The target is a bacterial DUF4180 domain-containing protein.

Target sequence: MNIQTHLINNTKVAEVISDEMIIRTAEDGLGLLGDIYYQGFDNLIIYDRNITVDFFDLKNRIAGEILQKFSNYRVRLAIVGDFTNYSGKSIRDFIFESNKMGHINFVSSLSEALAKLSKR

Starting minibinder: MTEKEIRRAIKEELIIQAILYKVNLGASEDAGELSKEEQKIKQEIINLYKAAISYLDEIDKNE

All structures and binding changes here are computational predictions, not measurements.

## Trial 1: Position 19

We begin with threonine in place of the binder's Ile19, which rests against target Leu67, Phe94, Glu97 and Met101. The predicted interface is far more stable. Thr19 keeps target Phe94 and reaches Ile104, while binder Ile16 and Ala18 pick up target His103 and Met101, respectively. Perhaps the smaller side chain lets the helix settle better. This variant becomes our reference, the best design so far, on which trials build until another beats it.

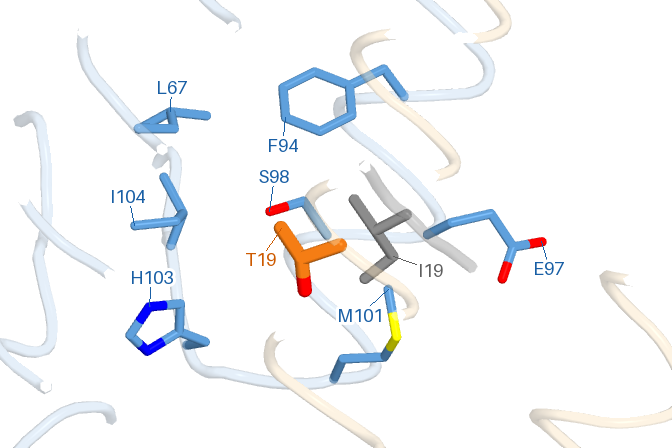
Threonine in place of Ile19 near target Phe94 and Ile104, with the old side chain gray, the new orange and target residues blue. Here and below, any dashes link polar atoms that lie close in one sampled model; the text goes by what most predictions agree on, which may be fewer bonds.

## Trial 2: Positions 15 and 16

Next come valine in place of Ile15, which touches target Met101, and leucine in place of Ile16, which touches target Ser71 and His103. Applied to the reference, the pair is predicted to disfavor binding. Those contacts survive, with Val15 adding target His103 and Leu16 adding target Arg74, so the contacts don't explain the loss.

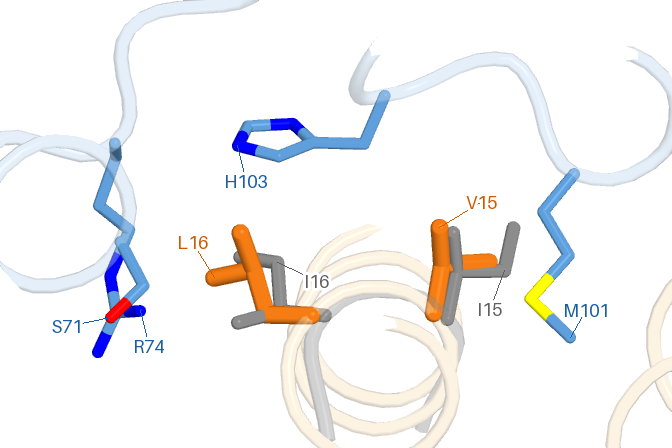
Valine and leucine in place of Ile15 and Ile16, beside target Ser71, Arg74, Met101 and His103.

## Trial 3: Positions 12 and 23

Now take aspartate in place of Glu12, which forms a salt bridge with target Arg120, and phenylalanine in place of Val23, which nestles against target Ala63, Gly64 and Phe94. Computed binding strength shrinks sharply. The shorter Asp12 loses the bridge. Phe23 adds target Leu58 but may be too bulky here. Either substitution could be responsible.

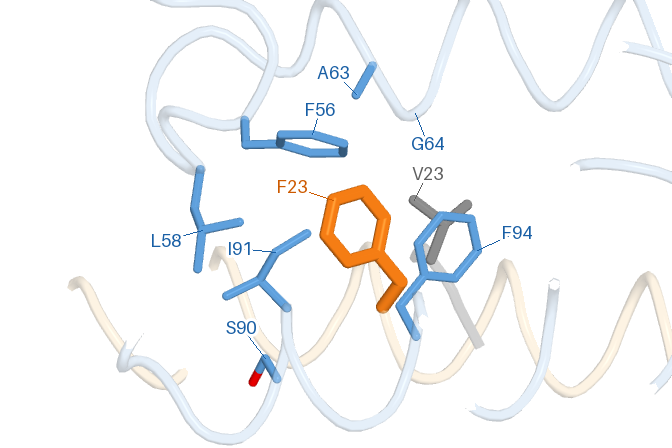
Phenylalanine in place of Val23, among target Leu58, Ala63, Gly64 and Phe94.

## Trial 4: Position 8

The binder's Arg8 only grazes target Arg120. Here's what aspartate in its place does: it leaves predicted affinity about the same. Asp8 finds no lasting partner, suggesting that this position is too peripheral for a charge reversal to matter. The reference keeps arginine.

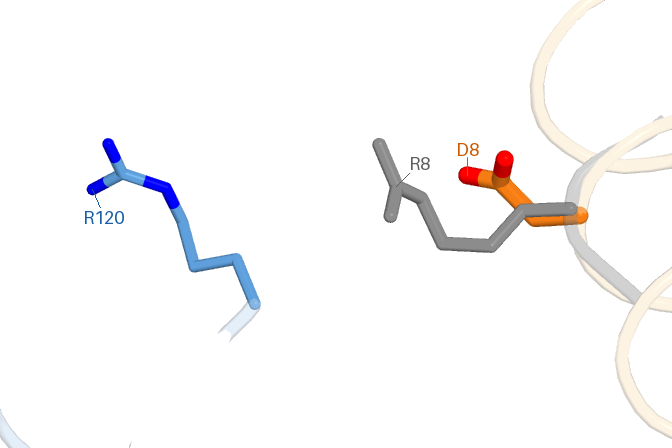
Aspartate in place of Arg8, with target Arg120.

## Trial 5: Positions 12 and 16

This trial puts arginine in place of Glu12, the partner of target Arg120, and valine in place of Ile16, which lies against target Ser71 and His103. Modelled affinity falls steeply. The salt bridge disappears, Val16 touches target Met101 instead, and binder Thr19 leaves target Phe94 and Ile104. Charge repulsion and altered packing may both contribute.

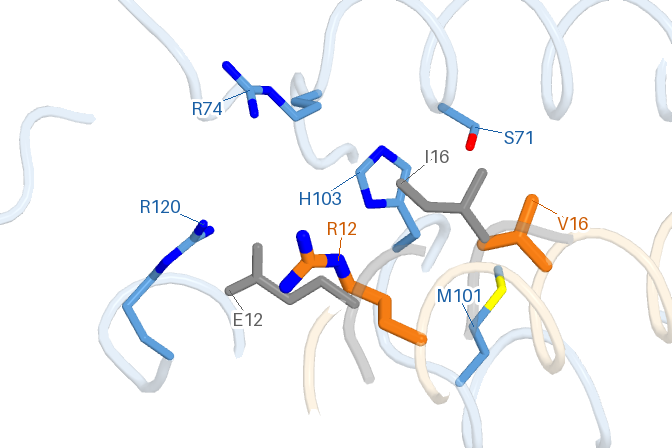
Arginine and valine in place of Glu12 and Ile16, with target Ser71, Met101, His103 and Arg120.

## Trial 6: Positions 16, 30 and 33

Valine in place of Ile16 returns, alongside leucine in place of Asp30 and glutamine in place of Glu33. On the target, Ile16 touches Ser71 and His103, Asp30 hydrogen-bonds to Ser90, and Glu33 pairs with Arg61. The predicted interface is far less stable, and the binder cannot be placed reliably. Leucine cannot make that hydrogen bond and glutamine lacks the charge, but we can't separate the three effects.

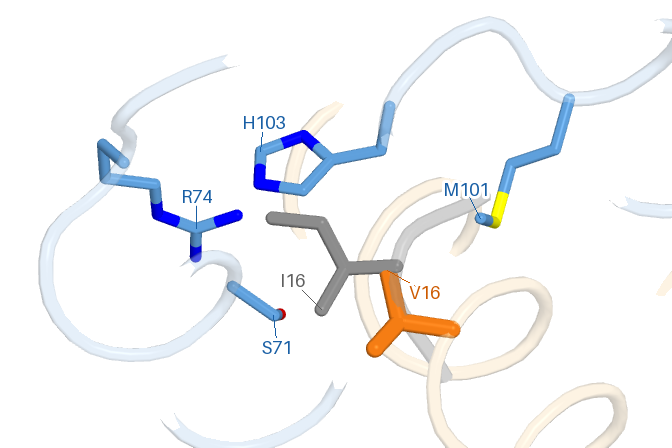
Valine in place of Ile16, near target Ser71 and His103.

## Trial 7: Positions 15 and 33

Consider glutamate in place of Ile15, which leans on target Met101, with aspartate in place of Glu33, which bridges to target Arg61. In the model, this strongly disfavors binding. Both new residues merely brush those partners, and binder Thr19 shifts to target Met101. A charge probably suits the methionine poorly, and aspartate may be too short for the bridge.

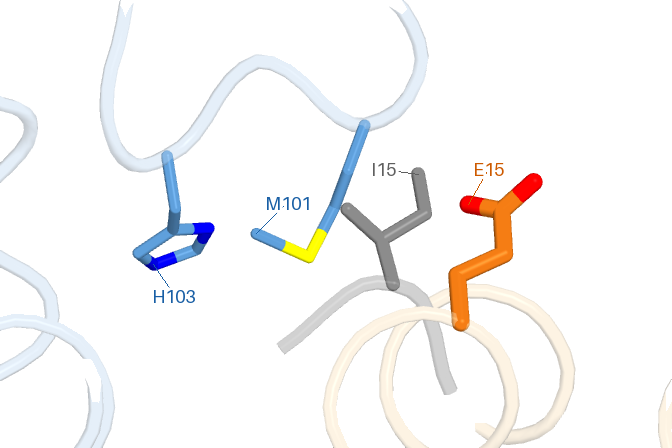
Glutamate in place of Ile15, beside target Met101 and His103.

## Trial 8: Positions 20 and 26

Here we have proline in place of Leu20, which contacts target Leu67 and Gln68, and valine in place of Gly26, which skims target Leu58 and Ser90. Expected binding strength shrinks greatly. Val26 sits more firmly on those neighbors, while Pro20 trades target Leu67 for Ser71. Proline, lacking a backbone amide hydrogen, may distort the helix, though crowding by valine is also possible.

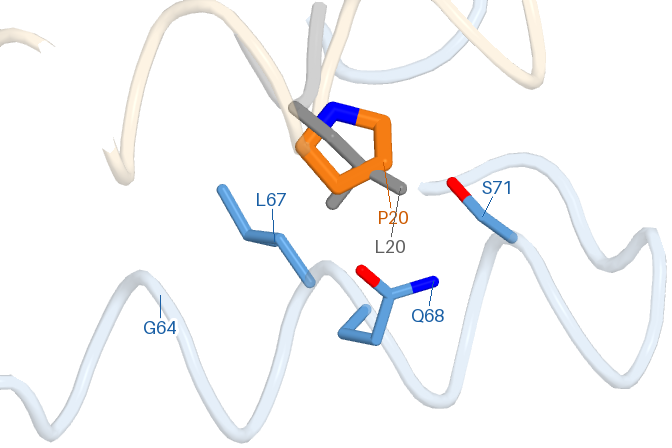
Proline in place of Leu20, near target Leu67, Gln68 and Ser71.

## Trial 9: Position 27

The binder's Ala27 tucks against target Leu58 and Arg61. What does phenylalanine in its place do? It lowers predicted affinity drastically, leaving no dependable bound arrangement. The likely reading is that a space suited to a methyl group cannot take an aromatic ring.

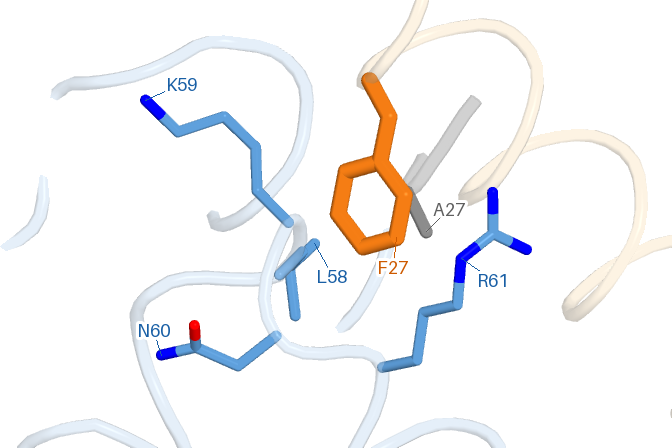
Phenylalanine in place of Ala27, beside target Leu58 and Arg61.

## Trial 10: Position 15

With arginine in place of Ile15, the neighbor of target Met101, computed affinity falls a long way. Arg15 hardly reaches the methionine, and binder Ile16, Ala18 and Thr19 lose target His103, Met101 and Ile104, respectively. Together with the earlier glutamate variant, this suggests that the spot favors a hydrophobic side chain over either charge.

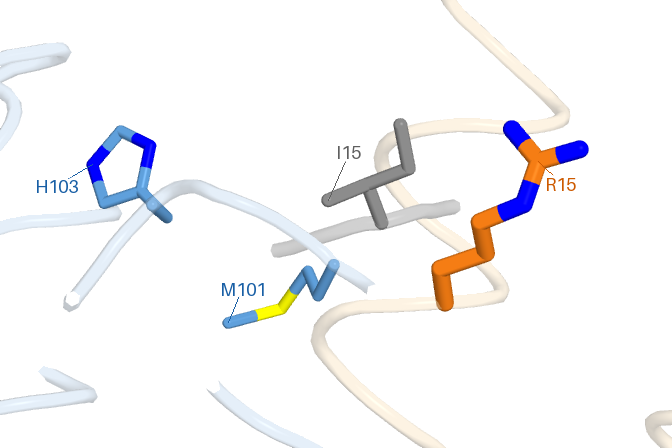
Arginine in place of Ile15, with target Met101 and His103.

## Trial 11: Position 23

Now we put alanine in place of Val23, which meets target Ala63, Gly64 and Phe94. The modelled interface is much less stable. Ala23 retains only Phe94, and binder Thr19 loses target Ile104. Removing two methyl groups probably leaves this hollow underfilled.

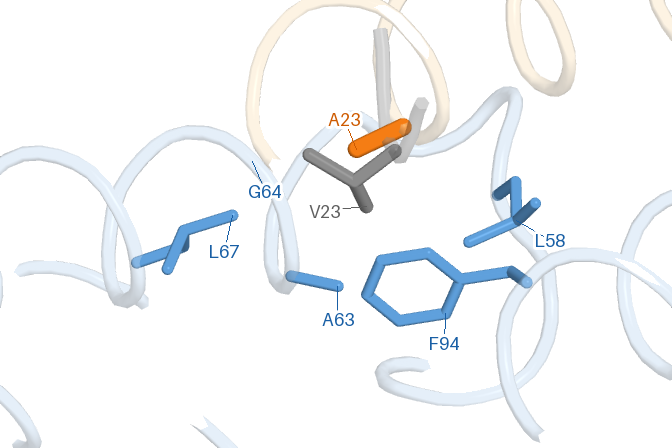
Alanine in place of Val23, among target Ala63, Gly64 and Phe94.

## Trial 12: Positions 12, 22 and 23

This trial combines tyrosine in place of Glu12, asparagine in place of Lys22 and methionine in place of Val23. Glu12 pairs with target Arg120, Lys22 lies along target Asp93, Phe94 and Glu97, and Val23 meets target Ala63, Gly64 and Phe94. The combination is predicted to disfavor binding heavily. Tyr12 exchanges the bridge for contact with target Arg74, Asn22 makes only glancing contact, and Met23 adds target Leu67. The new packing apparently cannot repay the losses.

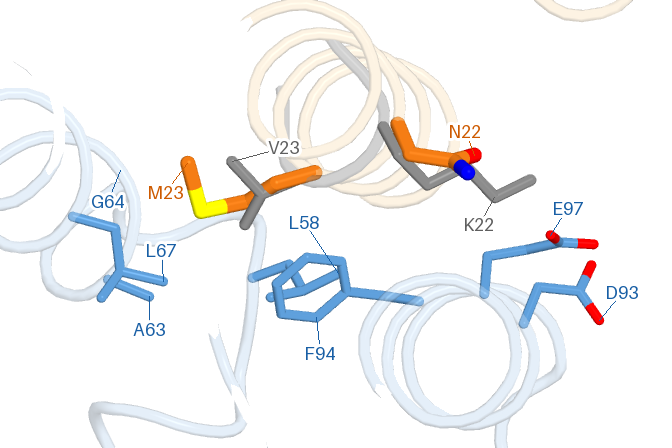
Asparagine and methionine in place of Lys22 and Val23, near target Leu67, Phe94 and Glu97.

## Trial 13: Positions 22 and 29

Next is isoleucine in place of both Lys22, which runs along target Asp93, Phe94 and Glu97, and Glu29, which hydrogen-bonds to target Ser90. Predicted binding strength grows. Ile22 covers target Phe94, Glu97 and Met101, while Ile29 scarcely meets the serine and binder Thr19 loses target Phe94. Added hydrophobic contact may explain the gain, though neither substitution is tested alone. Both enter the reference.

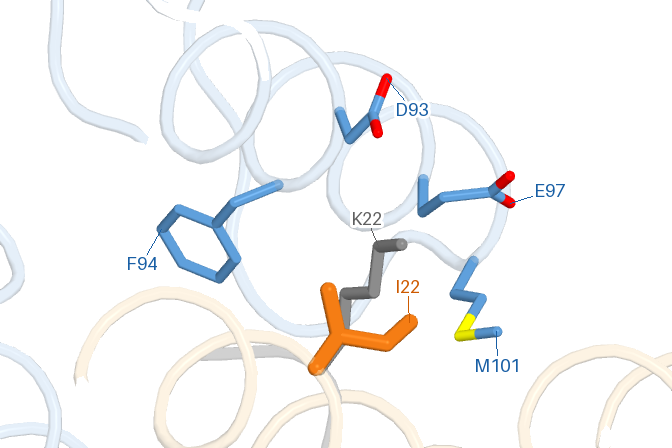
Isoleucine in place of Lys22, with target Asp93, Phe94, Glu97 and Met101.

## Trial 14: Positions 19 and 22

Take tryptophan in place of Thr19, now touching target Ile104, and lysine in place of Ile22, which covers target Phe94, Glu97 and Met101. Here's what they do: they greatly lower expected affinity. Trp19 packs widely and hydrogen-bonds to target Ser98, and Lys22 forms a salt bridge with target Glu97. Yet binder Ile16 and Ala18 lose their packing, so the large ring may prop the helix away.

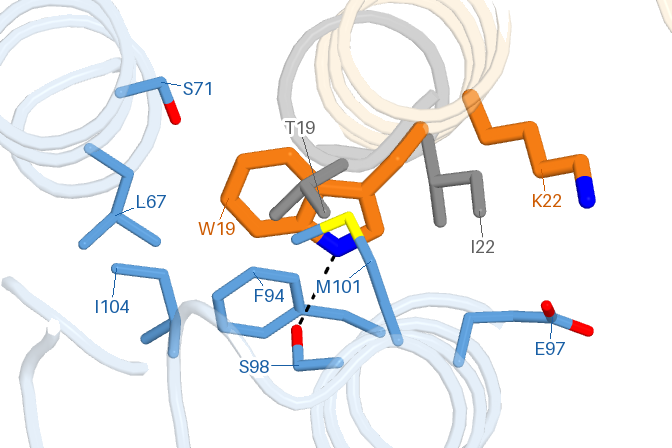
Tryptophan and lysine in place of Thr19 and Ile22, near target Glu97, Ser98 and Ile104.

## Trial 15: Positions 22, 46 and 57

Lysine in place of Ile22 now comes with phenylalanine in place of Ile46 and glutamate in place of Asp57. Ile22 contacts target Phe94, Glu97 and Met101; the others, on the binder's second helix, have no regular target partner. Modelled affinity rises. Phe46 reaches target Glu97 and Met101, Lys22 lies along target Asp93, Phe94 and Glu97, and binder Thr19 regains target Phe94. Glu57 stays unengaged. Recruiting the second helix plausibly helps, although Phe46 is not tested alone. All three are carried forward.

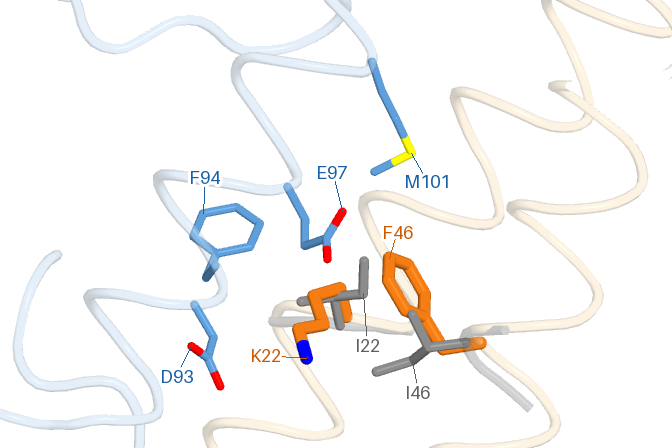
Lysine and phenylalanine in place of Ile22 and Ile46, beside target Phe94, Glu97 and Met101.

## Trial 16: Position 33

We put glycine in place of Glu33, the binder loop residue that pairs with target Arg61. The computed interface is far less stable, with no trustworthy placement of the binder. Losing the salt bridge is a likely cause, and glycine may also loosen the loop.

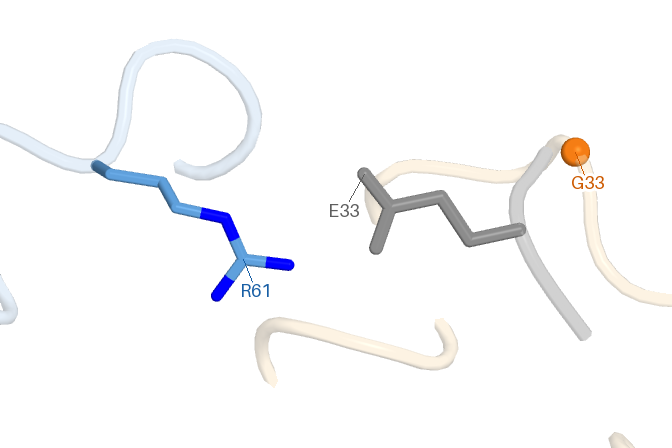
Glycine in place of Glu33, laid onto the earlier design's pose, with target Arg61.

## What this target wants

The best design comes from trial 15 and is predicted to bind far better than the start. It carries Thr19, Ile29, Phe46 and Glu57, with the original Lys22 restored.

Final sequence: MTEKEIRRAIKEELIIQATLYKVNLGASIDAGELSKEEQKIKQEIFNLYKAAISYLEEIDKNE

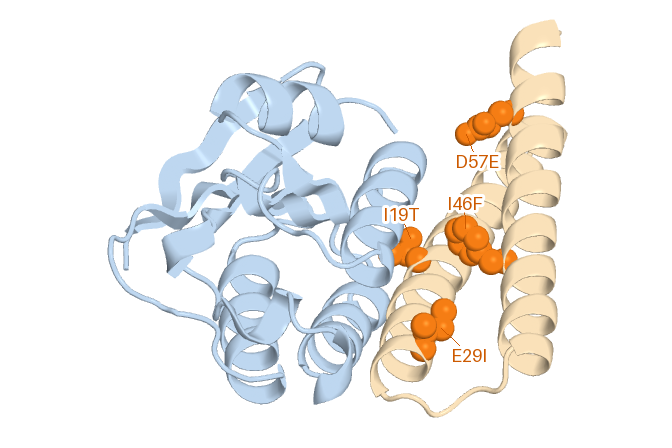
The final complex, with the target pale blue, the binder pale orange and side chains that differ from the start as orange spheres.

The predictions favor a first helix with closely fitted side chains: isoleucines at 15 and 16 against target Met101, Ser71 and His103, a small threonine at 19, leucine at 20, valine at 23 beside target Ala63 and Phe94, and alanine at 27. Binder position 22 accommodates lysine or isoleucine, and an aromatic residue at 46 appears to extend the packing.

Around that core, they favor keeping binder Glu33 paired with target Arg61 and, less certainly, Glu12 with target Arg120 and Asp30 with target Ser90. They argue against charge at 15, a large ring at 27, and trimming 23 or 33. From combined substitutions only, they also caution against bulk at 19 or 23 and proline within the helix. Extra contacts alone do not ensure better predicted binding, especially when neighboring residues lose theirs.